The target was Neuromedin U from Pseudomonadota.

Target sequence: MKRAGFTLAALLLAASWGRAALAQSESGQNDANNPLTPKITFNIHDYYVPKLTDVPDEDANQLLFRGLIPHKTFGRGQLLRFTLPLVTTPTASGHATAFGDLTLMDIIPFKSGKMELGVGPLLVAPIAGKHVTGSGKWQAGAVGLLIAPQKWGLIGSLLTYQHSFAGDDDRPETSLMTFQPLLIYNLPKGFYMRSTGTWTFDLEKAGDYIPLGLGVGKVWQVGKTTINGFVEPQYSVWTNGAGTPQWQIFVGLNFQFALAAK

Starting nanobody, numbered sequentially along the chain: DVQLVESGGGLVQAGGSLGLSCAASGTVPKDSTMGWYRQAPGKQREMVATSDSGGTTKYADSAKGRFTISRDNAKNTVYLQMNSLKPEDTAVYYCNYNLGLFNSIRLEYWGQGTQVTVSS

Every structure and binding outcome described here was computed, and none was measured.

## Mutant 1: P29T/I105G/R106P

In the starting binder, P29 in CDR1 rested on target A242, and I105 in CDR3 lay against target V87. Binder R106 made backbone hydrogen bonds to target T89 and V132, although its positive charge sat near target R171.

The mutant was far less likely to bind, by the model, and the starting design remained the parent. No reliable pose emerged. Proline lacks an amide hydrogen and restricts the backbone, so it may have disrupted the bonding at 106, but the three swaps could not be separated.

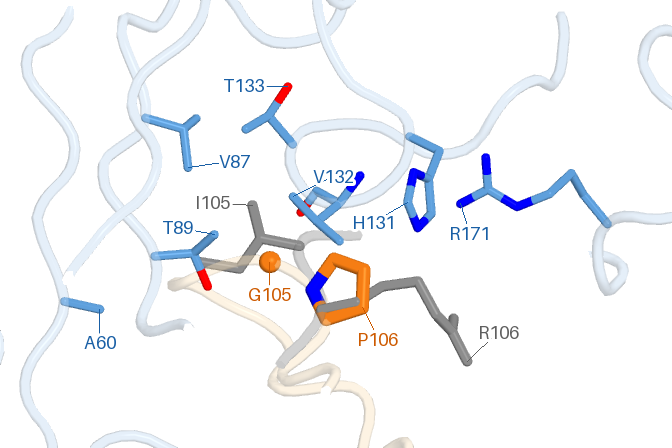
R106P and I105G laid onto the parent's pose near target V87, T89, V132 and R171, with old side chains gray, new ones orange and target residues blue. These views use one predicted model apiece and draw its polar contacts as dashes; the text goes by what most predictions agree on, which may be fewer bonds.

## Mutant 2: D31M/L99Y/N103Q

Binder D31 in CDR1 hydrogen-bonded to the backbone of target A242. In CDR3, L99 leaned on that same alanine and N103 met target Q62.

This was a poorer predicted binder and was dropped. It docked differently, with M31 among target L52, V55, P90 and G243, Y99 hydrogen-bonded to target T89, and Q103 against target L176 and T178. Methionine cannot make aspartate's side-chain hydrogen bond, and the new greasy contacts apparently did not compensate for losing the original arrangement.

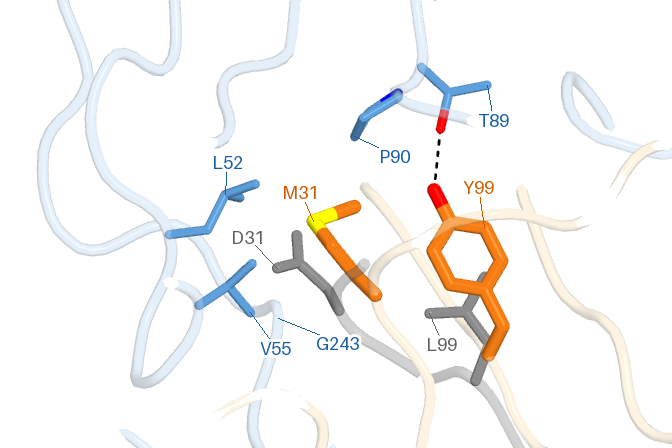
D31M and L99Y near target L52, V55, T89, P90 and G243, with the old binder laid onto the new pose.

## Mutant 3: L101I/R106G/E108F

All three swaps fell in CDR3. Binder L101 touched target L52 and G243 and made a backbone hydrogen bond to target K205. R106 held target T89 and V132 through its backbone, and E108 hydrogen-bonded to target H131.

Binding became much less likely in the model, which could not settle on a pose, and the parent stayed. Phenylalanine could not replace the glutamate's hydrogen bond, and glycine may have loosened the backbone at 106. Either was a plausible cause.

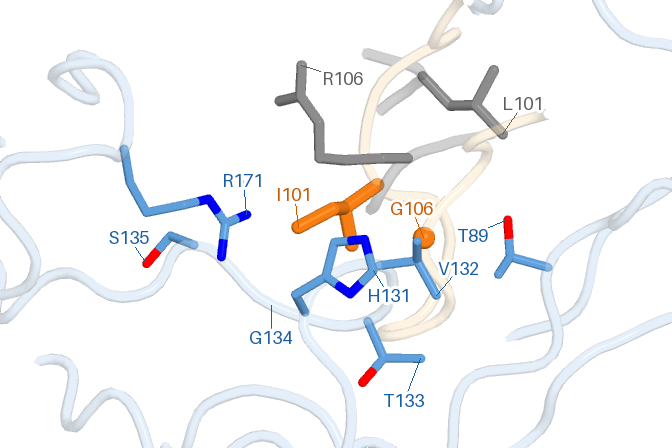
L101I and R106G laid onto the parent's pose, with target T89, H131, V132 and R171.

## Mutant 4: P29W/L107V/Y109G

Binder P29 sat on target A242. Toward the end of CDR3, L107 covered target P90, while Y109 lay along target T91 and A92 and hydrogen-bonded to target E58.

The result was a far poorer predicted binder, with no dependable pose, and it was discarded. Shortening both CDR3 side chains probably uncovered the target loop from P90 to A92. Tryptophan may also have been too bulky at 29.

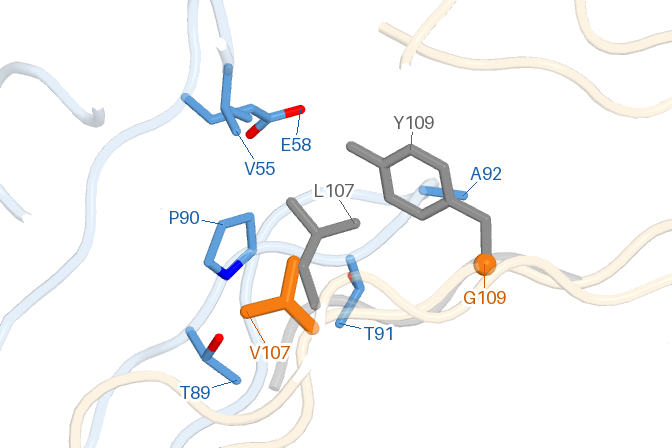
L107V and Y109G laid onto the parent's pose beside target E58, P90, T91 and A92.

## Mutant 5: P29T/K58L/N103P

Binder P29 contacted target A242, K58 in CDR2 only grazed target D170, and N103 lay against target Q62.

By the model, this mutant was more likely to bind, and it became the parent. T29 kept the A242 contact, L58 skimmed the target loop from D169 to P172, and P103 met target L176 and T200. Binder D31, M47 and L99 gained contacts with target G241, D170 and G243, respectively, while F102 left target L52 and Y209. Proline may have stiffened CDR3 in a useful shape, though no swap was isolated. Its presence here also made P29T an unlikely sole cause of mutant 1's result.

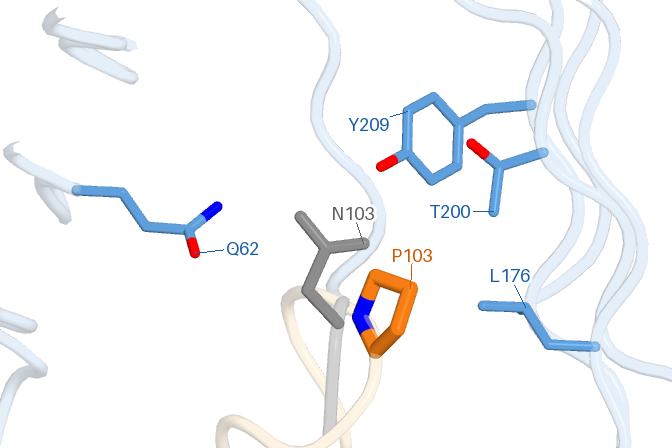
N103P with target Q62, L176, T200 and Y209.

## Mutant 6: I105A

In the new parent, the branched side chain of binder I105 pressed against target Q62 and V87.

Trimming it gave a better predicted binder, which was carried forward. A105 only brushed target V87, T89 and V132, and binder L107 gained a contact with target T91, while a few contacts from binder residues 102 to 104 disappeared. A small residue probably let the loop settle more comfortably against the target's strand. Extra hydrophobic bulk does not help where space is tight.

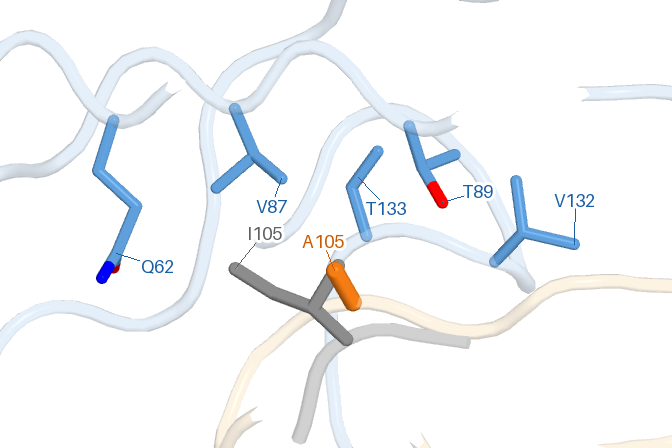
I105A beside target Q62, V87, T89 and V132.

## Mutant 7: G100K

Binder G100 in CDR3 had only glancing contact with target K205, A242 and G243.

The mutant was about as likely to bind as the parent, by the model, and was not kept. K100 formed a salt bridge with target D202. Binder F102 shifted from target A60 and Q62 toward D202, G207 and Y209, and L99 lost target G243. The new charge pair may simply have balanced the lost packing and the cost of shedding water.

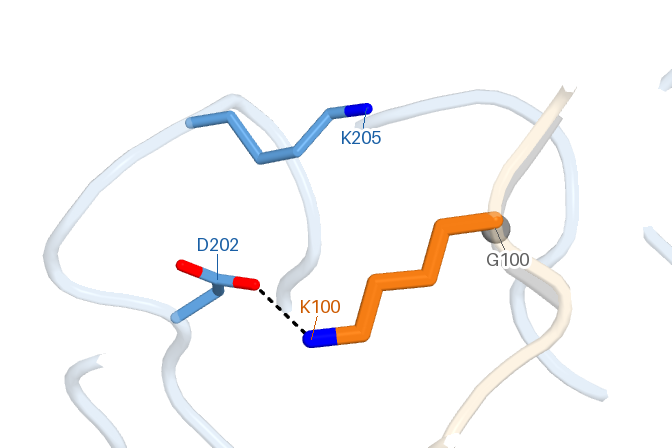
G100K with target D202 and K205.

## Mutant 8: L107T

Binder L107 lay across target P90 and T91.

This single swap made a much poorer predicted binder, and the parent was retained. The model found no trustworthy pose. Threonine is shorter, more polar and branched close to the backbone, so it probably could not cover the proline ring as leucine did. Valine, similar in shape, might have caused the same trouble in mutant 4.

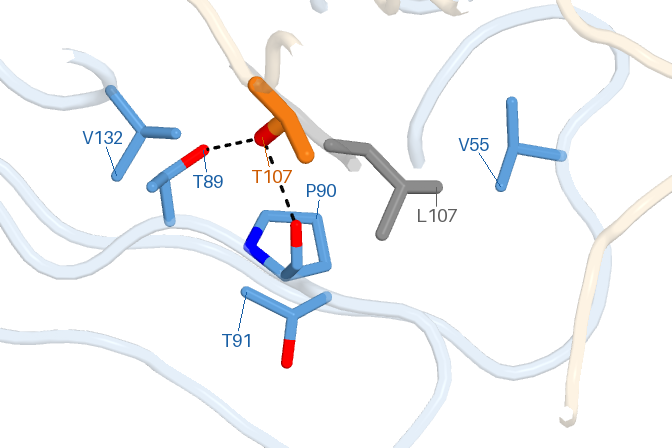
L107T near target T89, P90, T91 and V132.

## Mutant 9: D31K/F102S/E108Y

Binder D31 touched target G241 and A242 and hydrogen-bonded to the latter's backbone. F102 sat among target A60, Q62 and P245, and E108 hydrogen-bonded to target H131 while touching V132.

Modelled binding was far less likely, no pose was convincing, and the mutant was set aside. Both binder carboxylates that made hydrogen bonds here were gone, along with an aromatic ring that spanned separate parts of the target. Any of these losses could have been responsible.

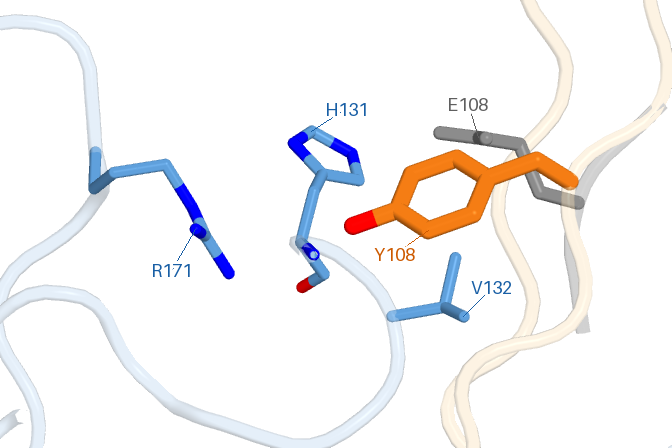
E108Y laid onto the parent's pose near target H131, V132 and R171.

## Mutant 10: N98A/G100K/R106T

In CDR3, binder N98 was marginally in touch with target H131, and G100 with target K205, A242 and G243. R106 kept its backbone bonds to target T89 and V132 and also bonded to the backbone of target G134, still close to the like charge of target R171.

The combination was a better predicted binder and took over as the parent. A98 made no consistent contact, K100 paired with target D202, and binder F102 gained target D202, K205 and G207. T106 preserved the T89 and V132 bonds without the positive charge. Since G100K alone had been neutral, relief of repulsion from R171 was a plausible explanation, but N98A or the combination could also have contributed.

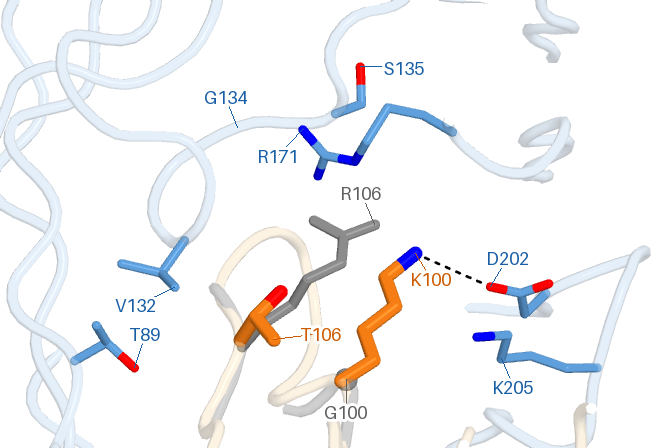
R106T and G100K with target T89, V132, R171, D202 and K205.

## Mutant 11: L58I/L99F/Y109K

Binder L58 now rested on target D170 and R171, L99 on target A242, and Y109 on target A92.

The model judged this mutant much less likely to bind, so it went no further. I58 kept only D170, K109 still reached A92, and F99 spread over target V55, A242 and G243. Meanwhile, binder T29 and D31 lost their packing against the target's G241 and A242. The larger ring at 99 may have crowded CDR1 off that loop, although the other swaps could have shared the blame.

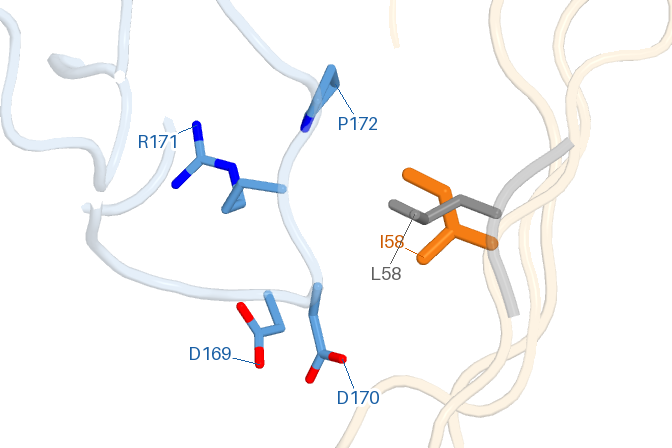
L58I beside target D169, D170, R171 and P172.

## Mutant 12: L101I

Binder L101 bridged target L52 and P90.

Predicted binding was essentially unchanged, and the parent stood. I101 held L52 but lost P90, and binder F102 lost target K205. This hydrophobic spot seemed to accept either isomer, which suggested that mutant 3 had suffered mainly from its other swaps.

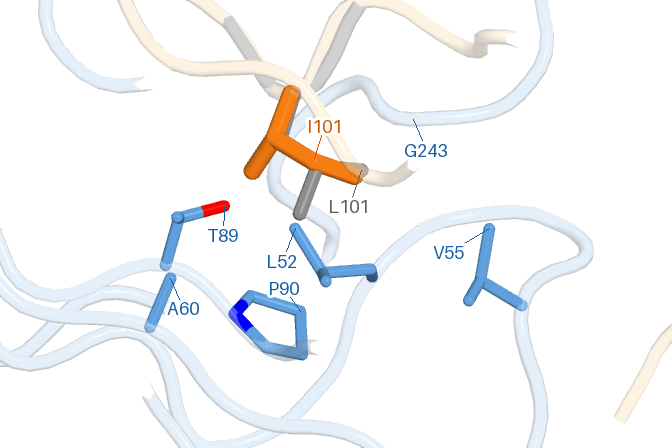
L101I among target L52, V55, P90 and G243.

## Mutant 13: D31K/L99R/T106S

Binder D31 and L99 both met target A242, with D31 bonded to its backbone and also touching target G241. T106 made the backbone bonds to target T89 and V132.

A far poorer predicted binder resulted, and it was not adopted. The model could not place it with confidence. Two long, positive side chains probably fitted badly against a loop of small, uncharged residues, and lysine could not accept a hydrogen bond as aspartate can. Serine at 106 was the mildest change chemically.

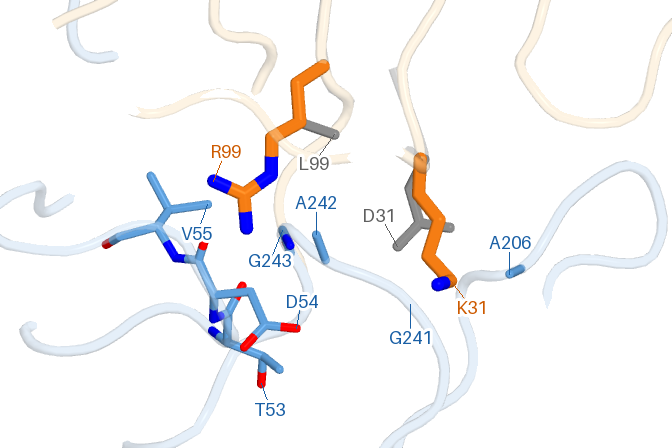
D31K and L99R laid onto the parent's pose near target V55, G241, A242 and G243.

## Mutant 14: V28I/A105G/T106S

Binder V28 in CDR1 had no persistent target contact. A105 lightly touched target V87, T89 and V132, and T106 was hydrogen-bonded to the last two.

This mutant was neither more nor less likely to bind, by the model, and did not replace the parent. I28 stayed clear of the target, G105 made the same light contacts, and S106 retained both backbone bonds. Small residues thus appeared acceptable at 105 and 106. In hindsight, that pointed toward R106P in mutant 1 and toward D31K or L99R in mutant 13.

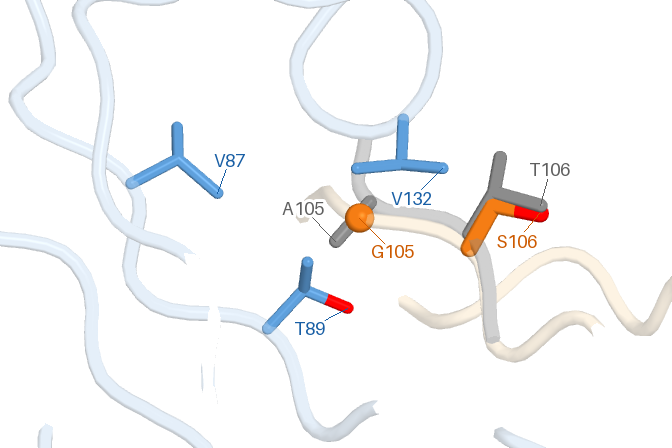
T106S and A105G with target V87, T89 and V132.

## Mutant 15: D31S/L99Y/P103G

Binder D31 held target G241 and A242, L99 adjoined target A242, and P103 now sat against target Q62.

The predicted chance of binding fell sharply, and the parent was kept. S31 preserved the hydrogen bond to A242, Y99 added target V55, and G103 made only faint contact with target Q62 and T133. Binder F102 slid from target D202, K205 and G207 toward V49 and A60. Glycine may have relaxed the turn that positioned F102, and a bulky residue at 99 again accompanied a decline.

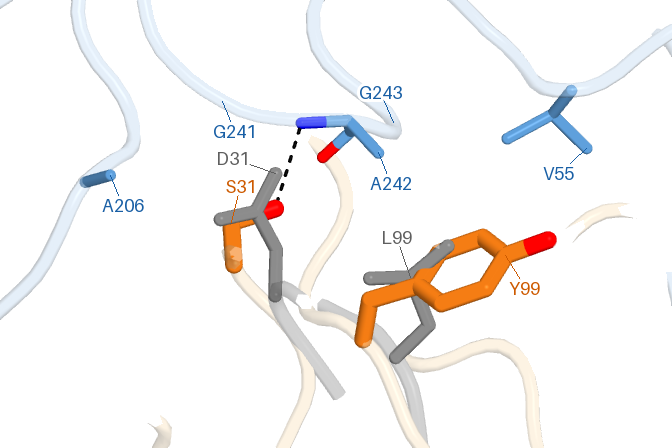
D31S and L99Y near target V55, A206, G241, A242 and G243.

## Mutant 16: T29G/L58V/S104N

Binder T29 lay on target A242, L58 covered target D170 and R171, and S104 in CDR3 hydrogen-bonded to target Q62.

This was a much poorer predicted binder and was left behind. G29 and V58 scarcely reached the target, and N104 bonded to the backbone of target D101 instead of Q62. Binder D31 lost its packing on target A242, and F102 lost target D202 and K205. Shorter side chains at the edges and a redirected hydrogen bond probably loosened the fit together.

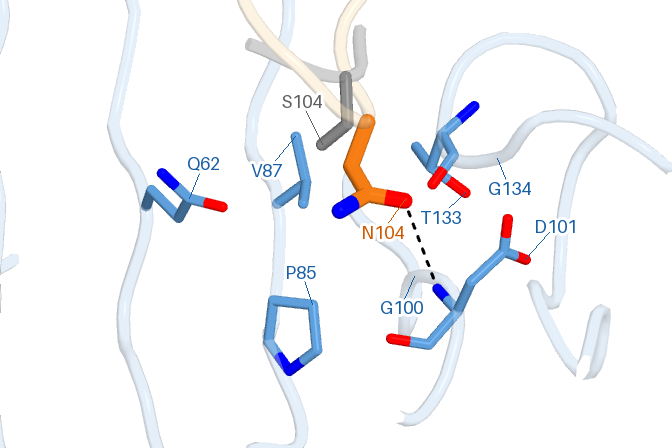
S104N with target Q62, V87, D101 and T133.

## The final design

The best design was mutant 10, which carried P29T/K58L/N98A/G100K/N103P/I105A/R106T. It was a far better predicted binder than the start, with a confidently modelled interface.

Final sequence: DVQLVESGGGLVQAGGSLGLSCAASGTVTKDSTMGWYRQAPGKQREMVATSDSGGTTLYADSAKGRFTISRDNAKNTVYLQMNSLKPEDTAVYYCNYALKLFPSATLEYWGQGTQVTVSS

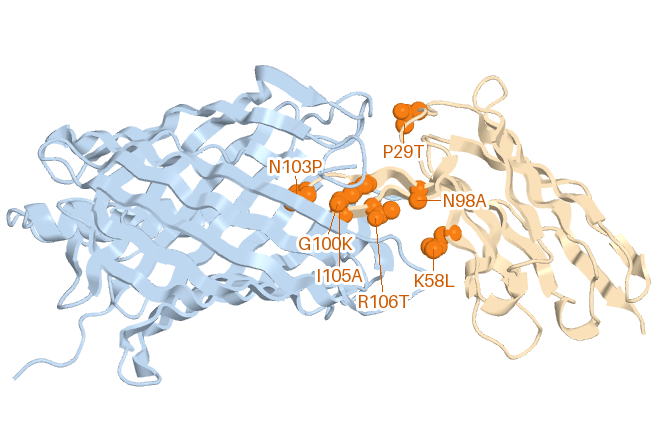
The whole final complex, with the target pale blue, the binder pale orange and side chains that differ from the start shown as orange spheres.

The predictions favored an interface carried mainly by the binder's CDR3. The clearest side-chain preference was for leucine at 107, over target P90 and T91. Small residues suited 105, and threonine or serine at 106 kept the backbone bonds to target T89 and V132 without placing a positive charge near target R171. Leucine or isoleucine served at 101 against target L52, and lysine at 100 paired with target D202, though it brought no gain alone.

Other preferences rested on combined swaps and were less certain. In CDR3, the model favored aromatic F102 near target Y209, P103 and S104 at target Q62, E108 at target H131, and Y109 on target A92. Binder T29, D31 and L99 suited the target loop around A242, and L58 reached target D170 and R171. The predictions argued against a short polar residue at 107 and, more tentatively, against proline or glycine at 106, aromatic or positive residues at 99, and giving up the carboxylates at 31 and 108.